Designing a helical minibinder against a fungal CS domain

How can a small helical protein grip a surface where aromatic rings lie among charged side chains? It must cover greasy patches without stranding a charge away from water or a partner. The target is a CS domain-containing protein from Dothideomycetidae, and the site spans both strands and loops. All structures and binding effects here come from computation, not experiment.

The target sequence: MEQPTNTTDVKGLKQIVPEVTWAQRSSTTEPEKNHIYMTIVVPDVDKKNLKLDLQPQSLEFTGYSESKKATYHVKMDLFAEIDPAESKINHSTRWIELVMQKKDLNEEYWPRLLKDKQKVHYLKTNFDKWVDEDEQDAVPEDDDYMSRMGGMGAPFRV

The starting binder, 63 residues long: NPDGMTLEEIVAQFEIDDALGSDEPPELLDEYHYLLRKAEDPKAKALYRSNIARIKEAIRARQ

The predicted pose of the binder on its target:
Amino acid sequence: MEQPTNTTDVKGLKQIVPEVTWAQRSSTTEPEKNHIYMTIVVPDVDKKNLKLDLQPQSLEFTGYSESKKATYHVKMDLFAEIDPAESKINHSTRWIELVMQKKDLNEEYWPRLLKDKQKVHYLKTNFDKWVDEDEQDAVPEDDDYMSRMGGMGAPFRV
Amino acid sequence: NPDGMTLEEIVAQFEIDDALGSDEPPELLDEYHYLLRKAEDPKAKALYRSNIARIKEAIRARQ
């Protein structure tokens, strides 16, 4: 049974909340190591059909998936501030990857990604990137991963 | 109270037990690191260190 819901939206598309995975690092001395890894899992979203609004304490993603025939949308209010201008993005057929630089240099991890403590179903740990706060010095940086990332740039900022 | 735990602390222990059987242990670990750093009460610190150890063991057991 197909239910015609009023989930239709701008551009007449059904909206789906993408799975988001994340992990973090911290540093008191090296801003480029003081960051959040985030992956927004969206298949087959063309660059021209996506919008990523990265603000100091929020992120909003909208993107149309050709294979799913649906618009993916998520808005996240973050625990603390990031620096959008220093943040990086990589787009592929399976996901949007971000490396968001935390604004404040600190040895302490954020206790959570989101400002509100409410658990949300779409947010998961990126186990491939995850490192315990106490053990991060023993994990080498992934230079190849970082080399694939691009800058956010001024036109990307809304 | 011979254990010195408040009702809220006791409930938190049960919630940890439930979460240790799921994919939530990394999220809990980050939260308990934060709680330990903010704690001033030695009993609370000891409890948080114990919880951190339990969460770390659960994470390693799944790897």
């Amino acid at each position: 049974m197909e239910q015609p819901t009023n989930t239709t939206d701008v551009k007449g598309l059904k909206q789906i909340v993408p799975e988001v995975t994340w992990a973090q690092r911290s540093s008191t001395t090296e801003p480029e190591k003081n960051h959040i890894y985030m992956t927004i899992v969206v298949p087959d979203v063309d660059k021209k059909n996506l919008k990523l609004d990265l603000q100091p304490q929020s992120l909003e993603f909208t993107g149309y998936s050709e294979s799913k025939k649906a618009t993916y949308h998520v808005k996240m209010d973050l625990f603390a501030e990031i620096d959008p201008a220093e943040s990086k993005i990589n787009h592929s057929t399976r996901w949007i990857e971000l490396v968001m630089q935390k604004k404040d240099l600190n040895e302490e991890y954020w206790p959570r990604l989101l400002k509100d403590k409410q658990k949300v179903h779409y947010l998961k740990t990126n186990f491939d990137k995850w490192v315990d706060e106490d053990e991060q010095d023993a994990v080498p940086e992934d230079d190849d991963y970082m080399s694939r990332m691009g800058g956010m740039g001024a036109p990307f900022r809304v | 109270n011979p254990d010195g735990m408040t009702l809220e602390e006791i409930v938190a222990q049960f919630e940890i037990d439930d979460a240790l059987g799921s994919d939530e242990p990394p999220e809990l670990l980050d939260e308990y690191h934060y709680l330990l750093r903010k704690a001033e009460d030695p009993k609370a610190k000891a409890l948080y260190r114990s919880n951190i150890a339990r969460i770390k063991e659960a994470i390693r057991a799944r790897q």

Each variant is made from, and compared with, the best design so far, called the template.

Which way does P to L at position 26, in the binder's second helix, shift affinity? Downward, by prediction, so the template stays. Like proline, leucine rests against target T125, F127 and W130, but binder I59 loses its contact with W130. The branched side chain may fit this aromatic patch less comfortably.

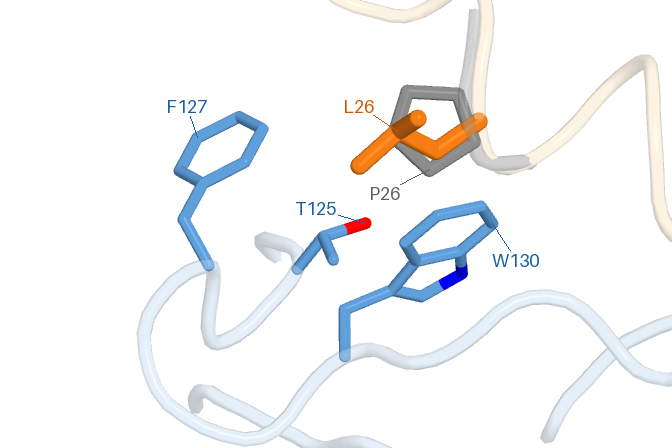
P to L at position 26 beside target T125, F127 and W130, with the old side chain gray, the new one orange and target residues blue. These views use one predicted model apiece and draw its polar contacts as dashes; the text counts only contacts that most of the models share.

Is it true that P to G at position 26 leaves binding unaffected? No, binding is expected to drop, and the replacement is discarded. No reliable bound arrangement emerges. Glycine has no side chain to lay against target T125, F127 and W130, which plausibly accounts for the loss.

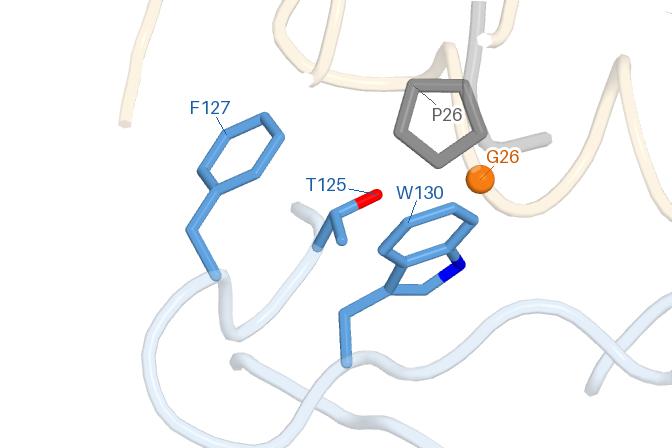
P to G at position 26, with target T125, F127 and W130.

What happens to binding with E to M at position 27, also in the second helix? It is predicted to go up, and this variant becomes the template. Glutamate only grazes target P111, K119 and T125, whereas methionine settles against W22, L123 and K124. Binder E31 also gains a salt bridge to target R112. A flexible, nonpolar side chain seems to use a hydrophobic patch that the carboxylate could not.

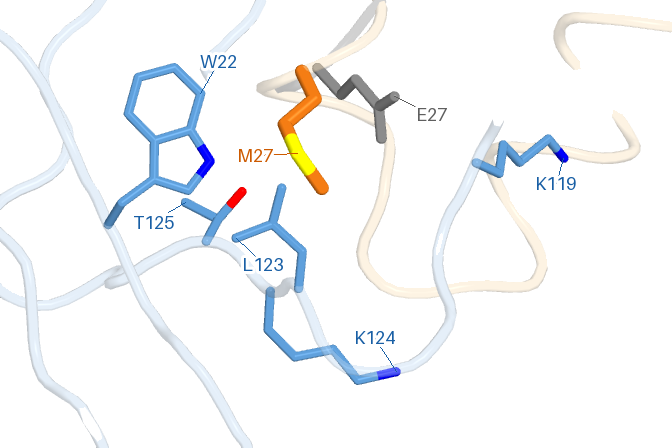
E to M at position 27, with target W22, K119, L123, K124 and T125.

Predict the effect on affinity of L to D at position 29, in the same helix. Computed affinity falls sharply, and leucine stays. Leucine lies against target W130 and D132; with aspartate, the complex cannot be placed with confidence. The replacement probably both uncovers the tryptophan and brings like charges together.

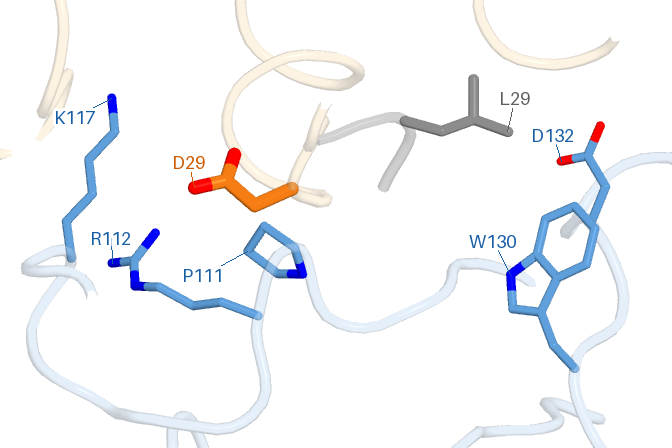
L to D at position 29, laid onto the template's pose, with nearby target residues including W130 and D132.

Is binding unaffected by combining L to A at position 29, Y to R at position 34 and I to M at position 59? No, a large drop is predicted, and none is kept. In the template, L29 and the third helix's I59 both touch target W130, while the second helix's Y34 rests on P111. The variant has no dependable pose. Disturbing both nonpolar patches may be too much, but no single replacement can be blamed.

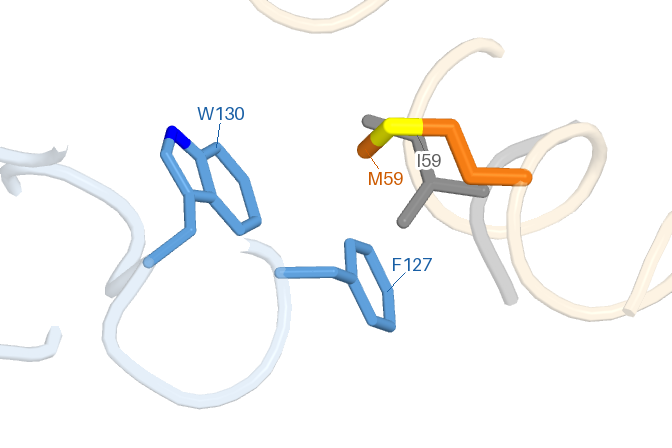
I to M at position 59, with target F127 and W130.

What happens to binding with P to E at position 26? The prediction stays about level, so proline remains. Glutamate keeps the contacts with target T125, F127 and W130, and binder S22 gains a hydrogen bond to target K119. The proline ring thus appears dispensable. Glutamate's methylene groups may supply packing that glycine lacks, without leucine's branched bulk.

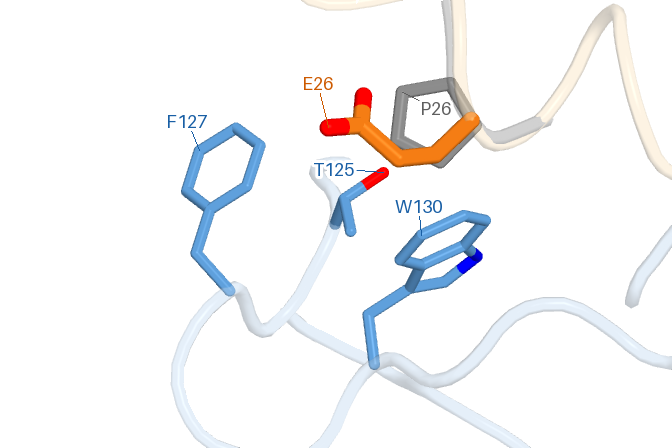
P to E at position 26, with target T125, F127 and W130.

In which direction does R to Q at position 49, in the third helix, move affinity? Predicted affinity rises, and Q49 joins the template. Neither side chain touches the target consistently, so the contacts do not explain the gain.

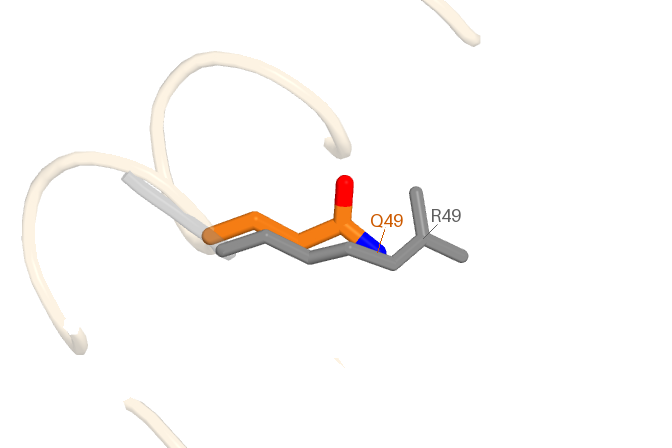
R to Q at position 49, with no target residue close enough to draw.

Does binding stay the same with E to H at position 24, M to E at position 27 and D to E at position 30? No, it is expected to fall steeply, and the template stands. No trustworthy pose is found. In the template, loop residue E24 pairs with target K119, M27 covers the patch around W22, and the second helix's D30 hydrogen bonds to Q24. Undoing the methionine probably costs something, but the shares cannot be separated.

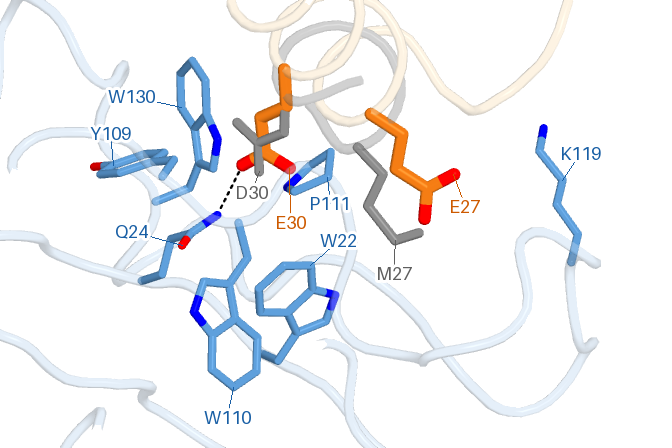
D to E at position 30 and M to E at position 27, with target residues including W22, Q24 and P111.

What happens to binding with D to F at position 30, Y to K at position 34 and R to K at position 37, all along the second helix? Modelled binding goes far down, and the set is discarded. F30 lies against target Y109 and P111 but cannot keep the hydrogen bond to Q24. K34 leaves P111 and merely brushes E108. R37 bridges target E108 and E133 and hydrogen bonds to the Y109 backbone, whereas K37 hardly reaches E133. Binder M27 also loses its patch. New contacts, including a salt bridge from binder D23 to target K124, apparently cannot offset the combined losses.

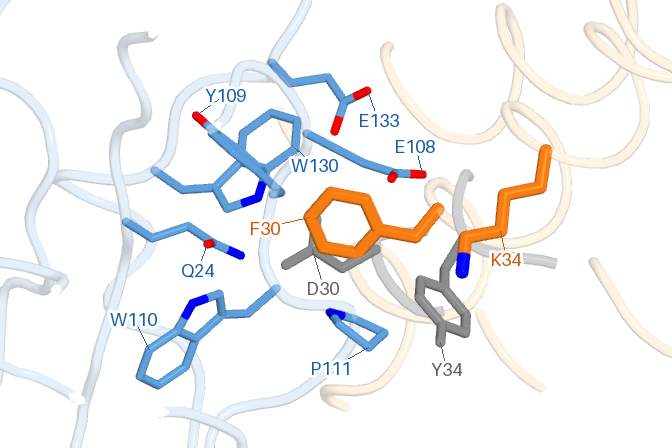
D to F at position 30 and Y to K at position 34, with target residues including Q24, E108, Y109 and P111.

Predict how E to M at position 31, in the second helix, shifts affinity. It shifts downward in the model, so glutamate stays. E31 lies against target P111 and R112, forms a salt bridge with R112 and makes a backbone-to-backbone hydrogen bond with P111. Methionine only skims P111. Here the negative charge seems useful, perhaps also holding the two backbones together.

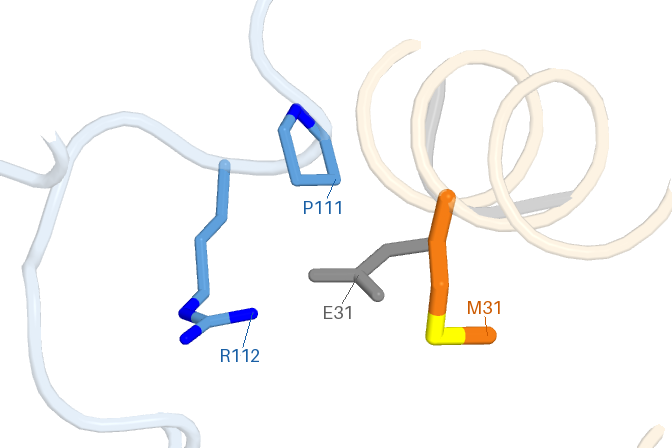
E to M at position 31, with target P111 and R112.

Is it true that Y to V at position 34 makes no difference to binding? No, a severe drop is predicted, and tyrosine is retained. Valine still touches target P111, and binder H33 gains contact with E133. However, binder E31 loses its salt bridge to R112, and R37 its hydrogen bond to the Y109 backbone. The broad ring may seat the helix for these neighbours, and valine is also less suited to a helix.

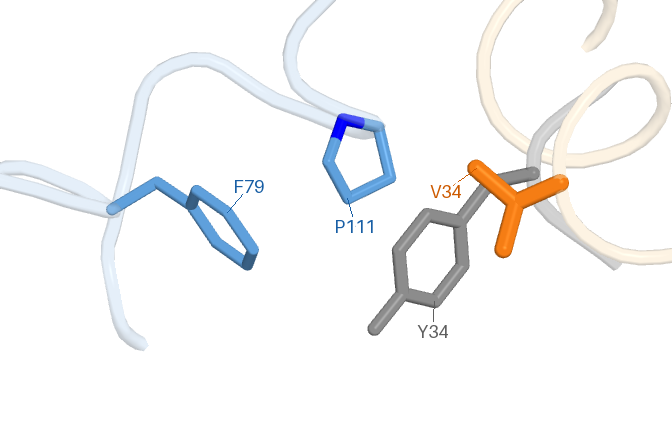
Y to V at position 34, with target F79 and P111.

What happens to binding with D to E at position 23, in the loop before the second helix? It is expected to stay roughly put, and the template is unchanged. Aspartate touches target F127, while glutamate just grazes K119. Binder E24 trades its K119 salt bridge for contact with K124 and hydrogen bonds to T125, while M27 loses K124 and L29 loses W130. The gains and losses seem to cancel.

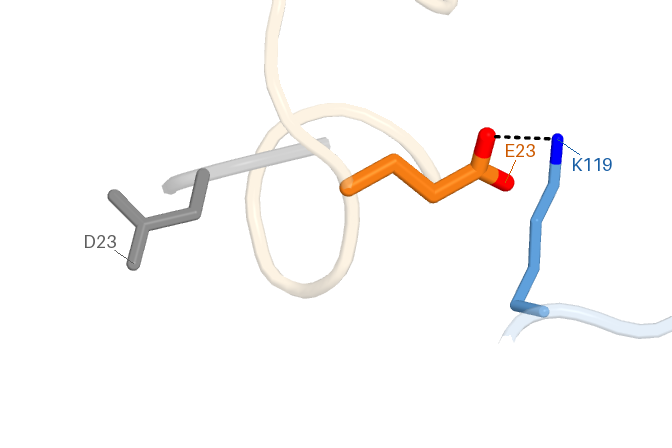
D to E at position 23, with the old binder laid onto the new pose, beside target K119.

Which way does affinity move with D to K at position 18, G to W at position 21 and S to D at position 22? Upward, by prediction, and all three enter the template. None of the old residues has a lasting target contact, nor do K18 and D22. W21, in the first helix, now lies against target K119. Binder L20 also touches K119 and hydrogen bonds to it through its backbone, and D3 pairs with target K117. Binder E24 gives up its K119 salt bridge, and E31 its packing against P111. An indole ring suits lysine's long, positively charged side chain, but tryptophan is not tested alone, so the credit belongs to the set.

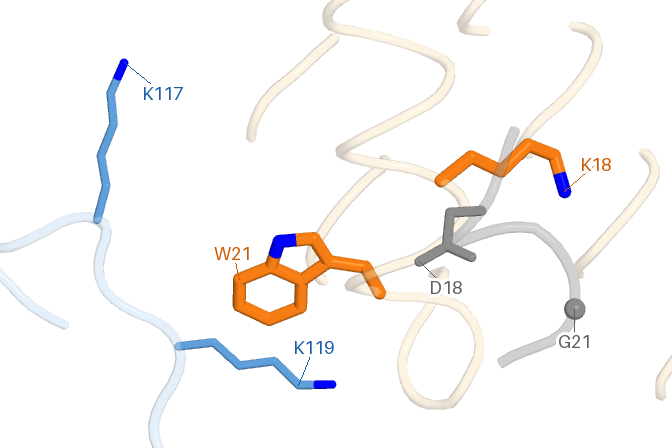
G to W at position 21 and D to K at position 18, with the old binder laid onto the new pose, beside target K117 and K119.

Would D to V at position 30 leave binding as it is? No, predicted binding drops greatly, and aspartate stays. Valine touches target Y109 and P111 but cannot hydrogen bond to Q24. Binder E31 and R37 lose their hydrogen bonds to the target backbone, and D3 loses K117. The short polar side chain seems to position the helix in a way that nonpolar contact cannot replace.

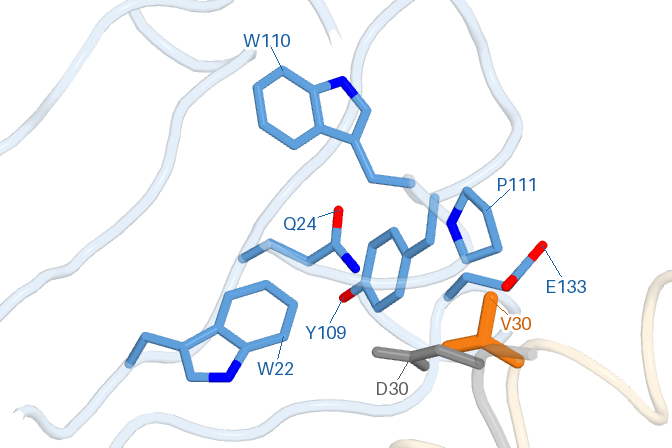
D to V at position 30, with target residues including Q24, Y109 and P111.

What happens to binding with R to L at position 37? It is computed to fall a long way, and arginine is kept. Arginine's links to target E108, E133 and the Y109 backbone vanish, leucine finds no stable contact, and the binder adopts a different pose. This acidic spot appears to need a long, positive side chain that can serve several partners at once.

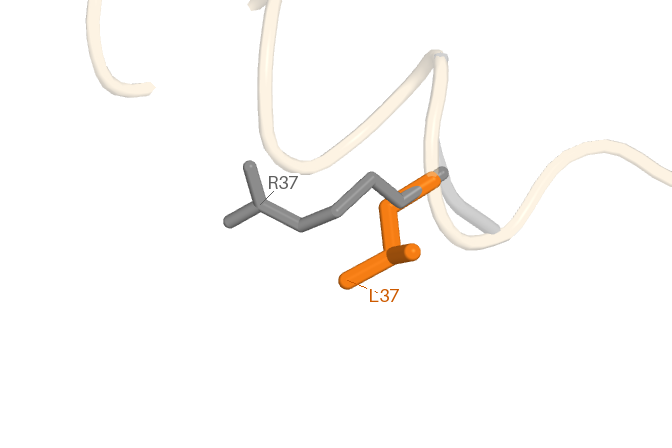
R to L at position 37, with the old binder laid onto the new pose and no target residue close enough to draw.

Predict the effect on affinity of L to M at position 29. Little change is expected, so leucine remains. Methionine keeps contact with target W130 but not D132. Binder D30 gains contact with Y109, while K56 loses its salt bridge to D134. Given the aspartate result, nonpolar cover for W130 seems to matter more than exact shape.

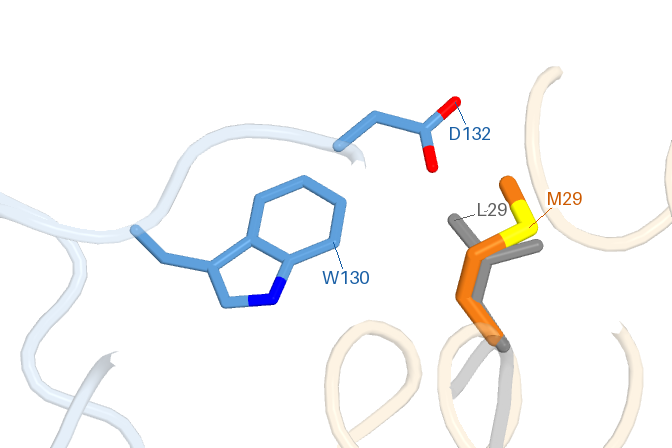
L to M at position 29, with target W130 and D132.

The best design carries K18, W21, D22, M27 and Q49. It has a confidently modelled interface and is predicted to bind far better than the starting binder.

Its sequence: NPDGMTLEEIVAQFEIDKALWDDEPPMLLDEYHYLLRKAEDPKAKALYQSNIARIKEAIRARQ

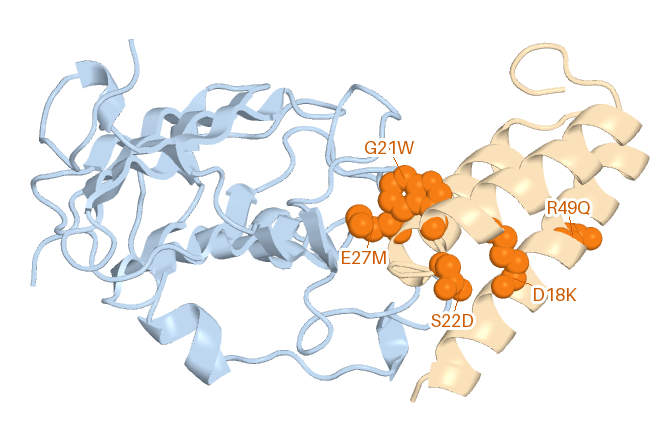
The final complex, with the target pale blue, the binder pale orange and side chains that differ from the start shown as orange spheres.

The predictions favor an interface built on the binder's second helix. Its nonpolar side needs methionine at 27 against target W22 and L123, leucine or methionine at 29 against W130, and tyrosine at 34 against F79 and P111. Position 26 accepts proline or glutamate against T125, F127 and W130. The favored polar anchors are D30 for target Q24, E31 for R112 and K117, and R37 for E108, E133 and the Y109 backbone. Around this core, binder W21 covers target K119, I59 touches W130, and K56 pairs with D132 and D134, though none is tested alone.

The same predictions argue against glycine or leucine at 26, aspartate at 29, valine at 34, and nonpolar replacements at 30, 31 and 37. This target appears to reward hydrophobic side chains where they find a matching patch, provided the polar anchors stay in place.